Researcher: The surface this nanobody covers on the CTLA-2-beta-like protein is a loop running to the end of the target sequence shown, plus a neighbouring helical patch.

The target: MASASPSPDPSLDAEWQEWKRKYEKTYSQDEEGHRRMVWEENKKKIEEHNAEYEQGMASFCMGLNEFSDLPE

The starting nanobody: EVQLQASGGGFVQPGGSLRLSCAASGSGFSEYMIGWFRQAPGKEREFVSAISRSGSGGSYYADSVKGRFTISRDNSKNTVYLQMNSLRAEDTATYYCAPVRLYYYEGEPQYWGQGTQVTVSS

Predicted structure:
């Protein structure tokens, strides 16, 4: 069945908890799922960009910051 | 590139209100999430509020200002507003507006521009 968004990747659970702890994030139960998916999307963009950087196709590395869970 | 100028600061008594404006020049304003940040003397700059590109996608607030401050935007005027109500002495700071980046770029510094001073005192 089609889904509007993918399920969270469980292999990222530990990193998600550490990121939340680092930036002191607290969410209601209803909000956390959406913020986790935005965070995962941004993490994937970062990984794709950094792969380009490793191949010499991009000039800068990227990383997560305190705003990486914000829906645009 | 977009250039942002904060204005609207002033002196106000505790409990009072001010509205700050963040006016853009250049192109692409509607493509940026915009945020307000503030810095009081002797303190680090801190996040105050941010608004999604459309304004209807969401608004975000630091805990210290929730319920008292409201961010809004008018993309037809290339302007973001911060309505500050129930002001307190601890809101005294220089206020800055800037694009909010959702990822960190190594080696690329954040430019803050000029801010606008808000002073809350009896």
């Amino acid at each position: 069945m089609a889904s509007a968004s993918p399920s969270p990747d469980p292999s990222l659970d530990a990193e998600w908890q550490e990121w939340k702890r680092k930036y002191e994030k607290t969410y209601s139960q209803d909000e956390e799922g959406h913020r986790r998916m935005v965070w995962e999307e941004n993490k994937k963009k970062i990984e794709e960009h950094n792969a380009e950087y490793e191949q010499g196709m991009a000039s800068f590395c990227m990383g997560l910051n305190e705003f990486s869970d914000l829906p645009e | 590139e977009v250039q942002l100028q904060a204005s609207g600061g002033g002196f106000v008594q505790p409990g009072g209100s001010l509205r700050l404006s963040c006016a853009a020049s250049g192109s692409g304003f509607s493509e940026y999430m915009i945020g307000w940040f503030r810095q009081a003397p002797g303190k680090e700059r801190e996040f105050v509020s941010a608004i999604s590109r459309s304004g209807s996608g969401g608004s975000y607030y630091a805990d210290s200002v929730k319920g008292r401050f409201t961010i809004s935007r008018d993309n037809s005027k290339n302007t973001v507003y911060l309505q500050m109500n129930s002001l307190r002495a601890e809101d005294t700071a220089t206020y800055y507006c800037a694009p909010v980046r959702l990822y960190y770029y190594e080696g690329e510094p954040q430019y803050w521009g000029q801010g606008t001073q808000v002073t809350v005192s009896s």

How do they meet?

Modeller: Every structure and outcome here is computed, not measured. Numbering is sequential along each chain, without an antibody scheme. The binder's CDR3 runs alongside the target's loop, hydrogen bonding through its backbone to C61, G63, N65 and S68. Binder residues F37, F47 and V100 gather around the target's F67, while framework Y60 touches the target's R35, L70 and P71. The baseline means the best design so far.

Researcher: Take R53Q with Y103R. In CDR2, R53 grazes the target's E72; in CDR3, Y103 rests on its N42, I46 and M62. Is affinity likely to rise or fall?

Modeller: It is likely to fall. The variant has no reliable pose, so there are no new contacts to interpret, and neither mutation can be singled out. The starting design stays.

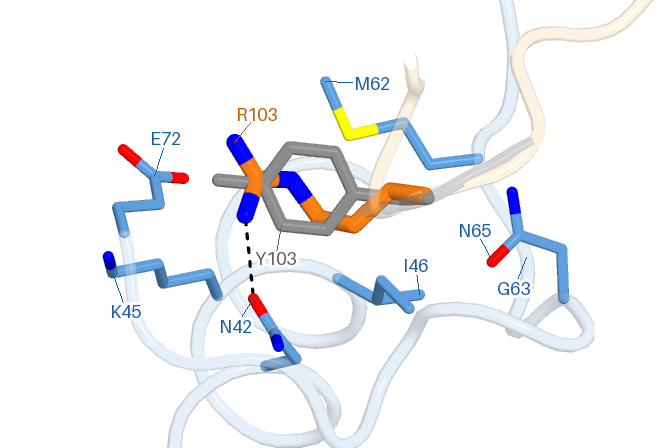
Y103R near target N42, K45, I46 and M62, with the old side chain gray, the new one orange and target residues blue. Dashes in these pictures mark polar contacts in a single prediction; the text goes by what most predictions agree on, which may be fewer bonds.

Researcher: M33, in CDR1, lies against the target's L70 and E72. What would you expect from M33A?

Modeller: Expect much weaker binding, probably, with no convincing placement on the target. Alanine is presumably too short to replace methionine's hydrophobic contact with L70.

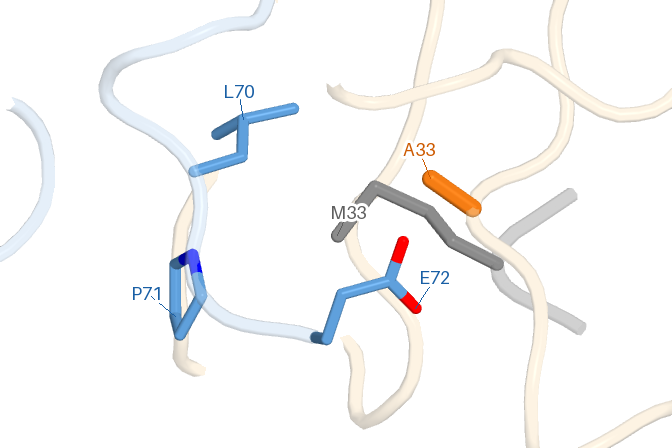
M33A beside target L70, P71 and E72.

Researcher: In CDR3, R101 bonds through its backbone to the target's N65, while L102 touches F67 and E72 and makes a backbone bond to S68. How does R101S with L102D stack up?

Modeller: Far behind the baseline, by prediction, and the pose is uncertain. Aspartate would put a negative charge beside aromatic F67 and acidic E72, a plausible penalty, but R101S may contribute too.

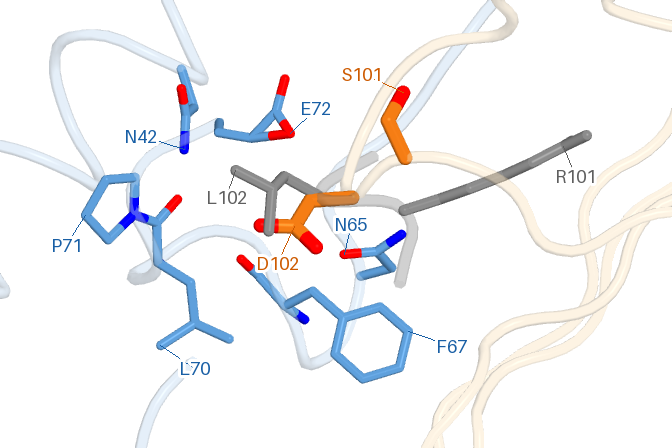
R101S and L102D near target N65, F67 and E72.

Researcher: Now L102K with Y105N, replacing that same leucine and a CDR3 tyrosine that covers the target's M62. Do they improve, impair or maintain binding?

Modeller: They likely maintain it, so the baseline stands. K102 keeps the F67 contact, bonds to L70's backbone and forms a salt bridge with E72. N105 touches the target's F60 instead of M62. Lysine's long carbon stem may stand in for leucine, though a gain and a loss could also be cancelling.

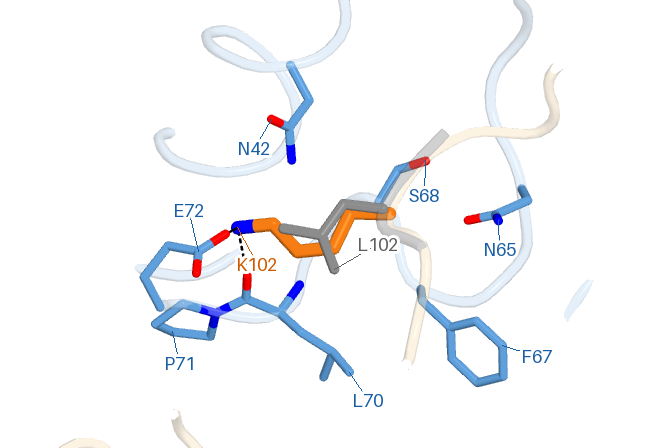
L102K among target F67, S68, L70 and E72.

Researcher: Would Y103R with Y104S make the binder better? Y103 sits on the target's N42, I46 and M62; Y104 lies on G63 and L64, with a backbone bond to G63.

Modeller: Probably yes, by a large margin, and this becomes the baseline. R103 keeps the tyrosine's partners and adds a hydrogen bond to N42, though it approaches the target's positive K45. S104 retains the G63 bond and bonds to N65. Arginine's nonpolar stem and polar tip may suit this mixed patch, but Y103R also appeared in a poorer variant, so the credit goes to the pair.

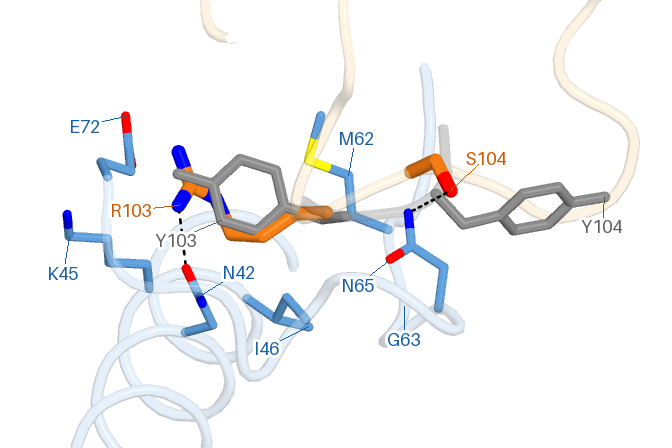
Y103R and Y104S near target N42, K45, I46, M62, G63 and N65.

Researcher: Consider L102H with R103L, replacing the leucine on the target's F67 and the arginine bonded to its N42. Is affinity gained or lost?

Modeller: A great deal is likely lost, and no dependable pose emerges. Leucine cannot make arginine's side-chain hydrogen bond, and histidine may fit poorly against F67. Either could be responsible.

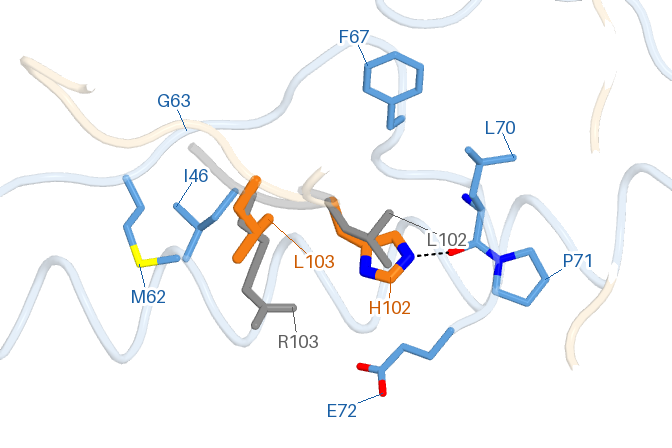
L102H and R103L near target I46, M62, F67 and E72.

Researcher: R103 touches the target's N42, I46 and M62 and lies near the like charge of K45. What should I expect from R103D?

Modeller: Much weaker binding, most likely. D103 still touches I46 and M62 and makes a backbone bond to N65, but it loses N42 and forms no salt bridge with K45. Arginine's reach and hydrogen bonding seem to outweigh any repulsion from that lysine.

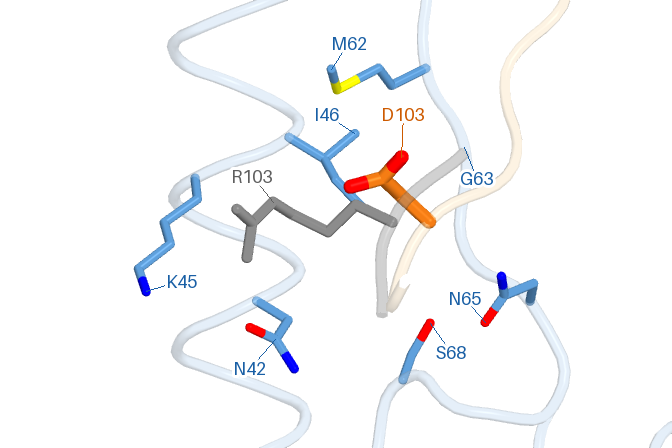
R103D facing target N42, K45, I46 and M62.

Researcher: Where does L102S stand against the baseline? The leucine presses on the target's F67 and E72.

Modeller: Behind it, as modelled. S102 makes new hydrogen bonds along the target's loop but stops packing against F67, and the binder's Y60 loses its bond to P71. Polar contacts apparently cannot make up for the hydrophobic one.

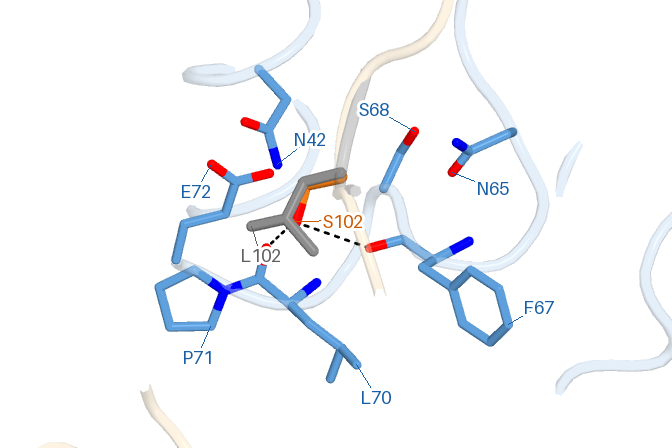
L102S beside target F67, S68, L70 and E72.

Researcher: And L102V, at the same spot on the target's F67 and E72? Estimate its effect on binding.

Modeller: It likely improves binding, and it is carried forward. V102 keeps both contacts and the S68 backbone bond, and also touches N42. The salt bridge to the target's E72 passes from the binder's R53 to R103. A smaller hydrophobic side chain may leave room for that arrangement while still covering F67.

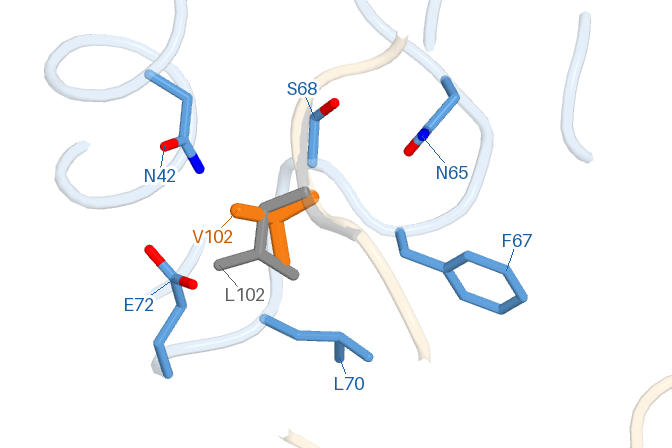
L102V among target N42, F67, S68 and E72.

Researcher: R53 now lies against the target's E72, bonded backbone to backbone, and S104 bonds to G63 and N65. Would R53N with S104A help?

Modeller: Probably not; it looks worse. N53 scarcely reaches E72. A104 keeps the G63 bond but only rests against N65, and the binder's Y60 leaves the target's R35. The looser hold on E72 may matter, although the mutations cannot be separated.

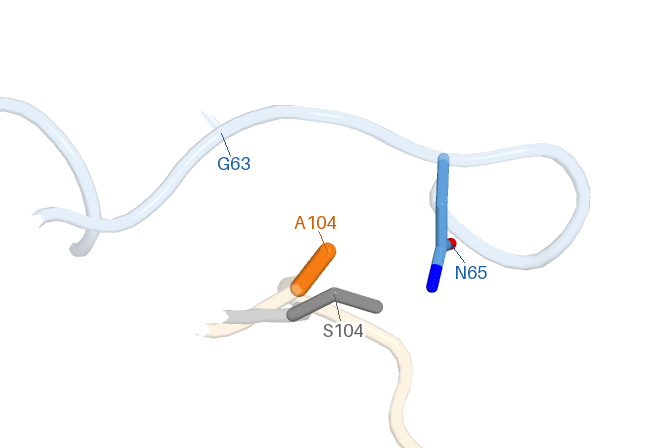
S104A next to target G63 and N65.

Researcher: Assess R53F, which replaces the same arginine alongside the target's E72. Does affinity go up or down?

Modeller: Likely neither; it probably holds, and R53 stays. F53 preserves the packing and backbone bond with E72, while the binder's S52 gains a bond to P71's backbone. A positive charge seems dispensable here, and bulk may be enough.

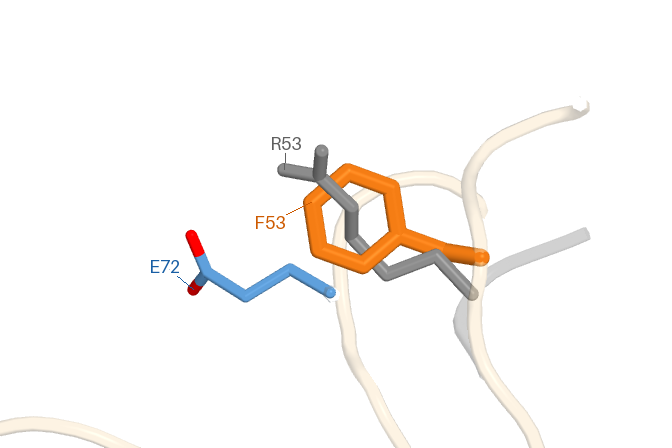
R53F beside target E72.

Researcher: V102 contacts the target's N42, F67 and E72. What would you expect with V102Q?

Modeller: Weaker binding, probably. Q102 still touches F67 and bonds to L70's backbone, but it gives up N42 and E72. The E72 salt bridge returns from R103 to R53, which loses its backbone bond there. The longer, polar amide seems to undo what valine allows.

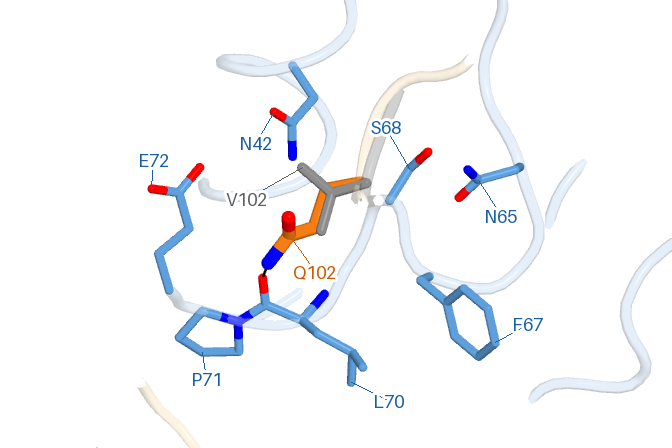
V102Q near target N42, F67, L70 and E72.

Researcher: In CDR3, S104 bonds to the target's G63 and N65, and E106 pairs its backbone with C61. How does S104P with E106P compare?

Modeller: It is predicted to trail the baseline. P104 retains the G63 bond and rests on N65, but P106 loses the C61 bond and only brushes F60 and C61. Proline has no backbone NH and restricts the chain's shape, which may disturb the pairing, though either mutation could contribute.

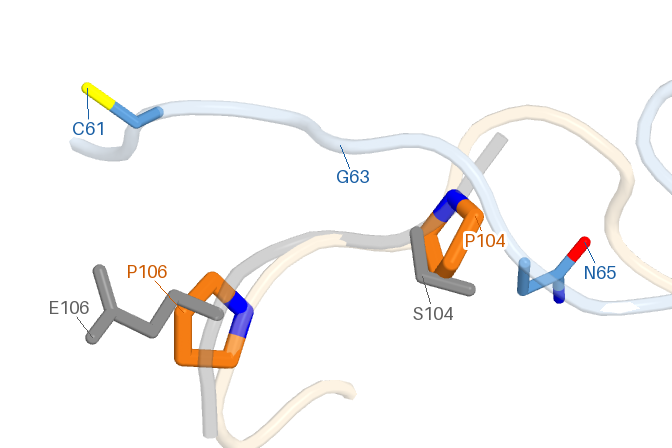
S104P and E106P along target C61, G63 and N65.

Researcher: R101 has its backbone bond to the target's N65, while R103 lies across N42, K45 and I46 and forms a salt bridge with E72. Estimate the effect of R101K with R103E.

Modeller: They likely impair binding. K101 keeps the N65 bond. E103 touches only I46 and M62, losing both the N42 bond and the salt bridge. That resembles R103D, so I suspect the glutamate, without being able to clear the lysine.

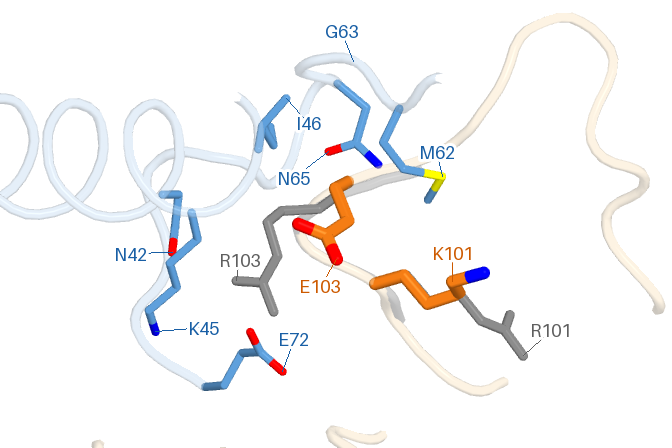
R101K and R103E near target N42, I46, M62, N65 and E72.

Researcher: Would S104L with Y105W make a better binder? S104 bonds to the target's G63 and N65, and Y105 now lies over its F60 and M62.

Modeller: Probably yes, and both enter the baseline. L104 gives up the N65 bond but keeps the backbone bond to G63 and packs against it. W105 covers F60 and M62. Elsewhere, E106 settles against C61 and V102 leaves N42. More nonpolar surface along this stretch may explain the gain, but neither mutation is isolated.

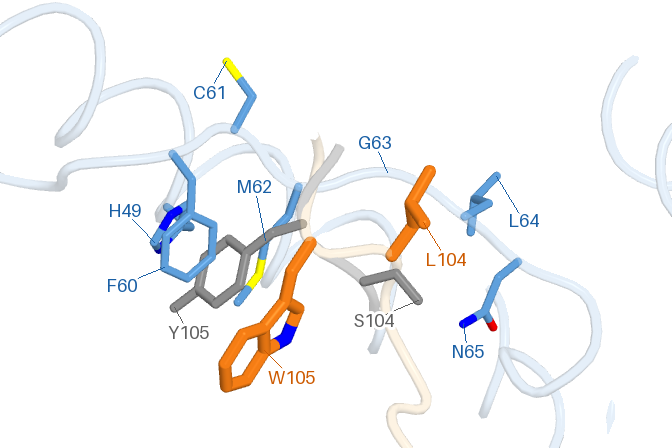
S104L and Y105W along target F60, M62, G63 and N65.

Researcher: R103 spans the target's N42, K45, I46 and M62 and pairs with E72. Is R103N likely to gain or lose affinity?

Modeller: It is likely to lose heavily, and its pose is unresolved. Asparagine can hydrogen bond, but it is short and neutral. Polarity alone appears insufficient to link the helical patch to E72.

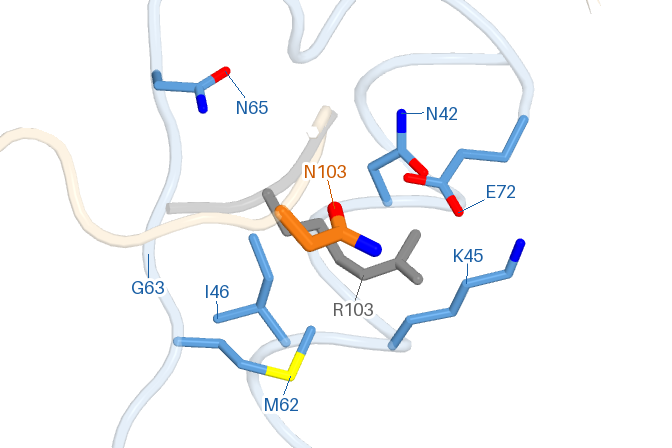
R103N near target N42, K45, I46, M62 and E72.

Researcher: S52, in CDR2, just skims the target's P71 and E72, and R101 bonds through its backbone to N65. What would you expect from S52E with R101N?

Modeller: Expect far weaker binding, with no trustworthy pose. E52 might repel the target's E72. R101's backbone contact doesn't explain why its side chain should matter, and the blame cannot be divided.

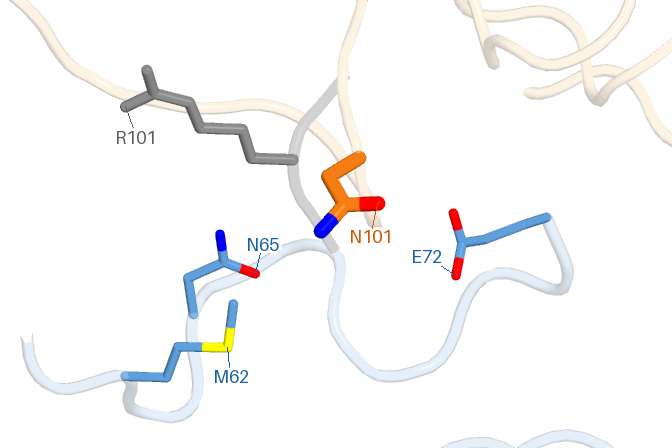
R101N, with the variant laid onto the earlier design's pose, near target M62, N65 and E72.

Researcher: W105 lies on the target's F60 and M62. How does W105M measure up to the baseline?

Modeller: Roughly level, by prediction, so tryptophan stays. M105 touches the same residues, suggesting that this patch doesn't require an aromatic ring.

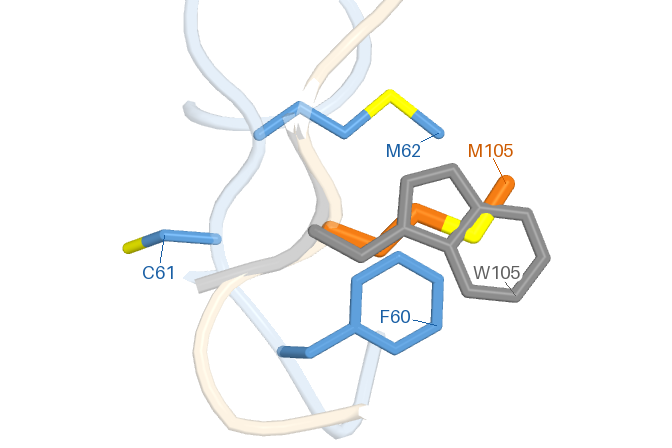
W105M against target F60, C61 and M62.

Researcher: Which design comes out best overall?

Modeller: The one carrying L102V, Y103R, Y104L and Y105W, all in CDR3. It has a confidently modelled interface and is predicted to bind far better than the start.

Its sequence: EVQLQASGGGFVQPGGSLRLSCAASGSGFSEYMIGWFRQAPGKEREFVSAISRSGSGGSYYADSVKGRFTISRDNSKNTVYLQMNSLRAEDTATYYCAPVRVRLWEGEPQYWGQGTQVTVSS

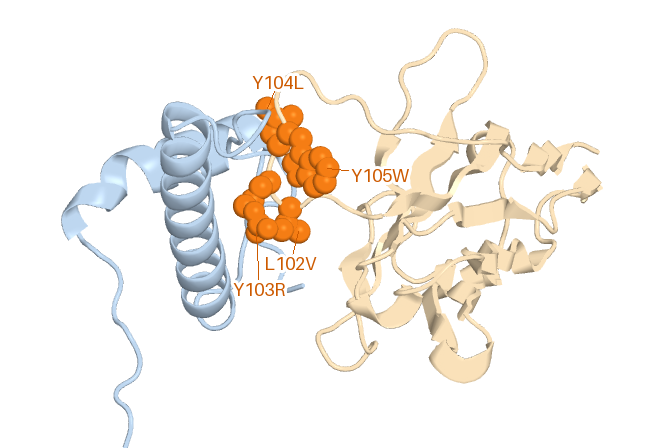
The whole final complex, with the target pale blue, the binder pale orange and side chains that differ from the start as orange spheres.

Researcher: So what does this target want from a binder?

Modeller: The predictions favor a CDR3 that keeps its backbone bonds to the target's C61, G63, N65 and S68. At binder position 102 they favor a compact hydrophobic side chain, best as valine, joining F37, F47 and V100 around the target's F67. At 103 they favor arginine, which reaches across the target's N42, I46 and M62 and pairs with E72. Leucine at 104 and tryptophan at 105 do well together, and methionine serves about equally at 105. M33 is worth keeping against the target's L70, while position 53 accepts arginine or phenylalanine.

The predictions argue against alanine at 33, serine or glutamine at 102, and aspartate or asparagine at 103. Evidence from paired mutations also cautions, less firmly, against acidic side chains near the target's E72 and prolines where the two backbones pair.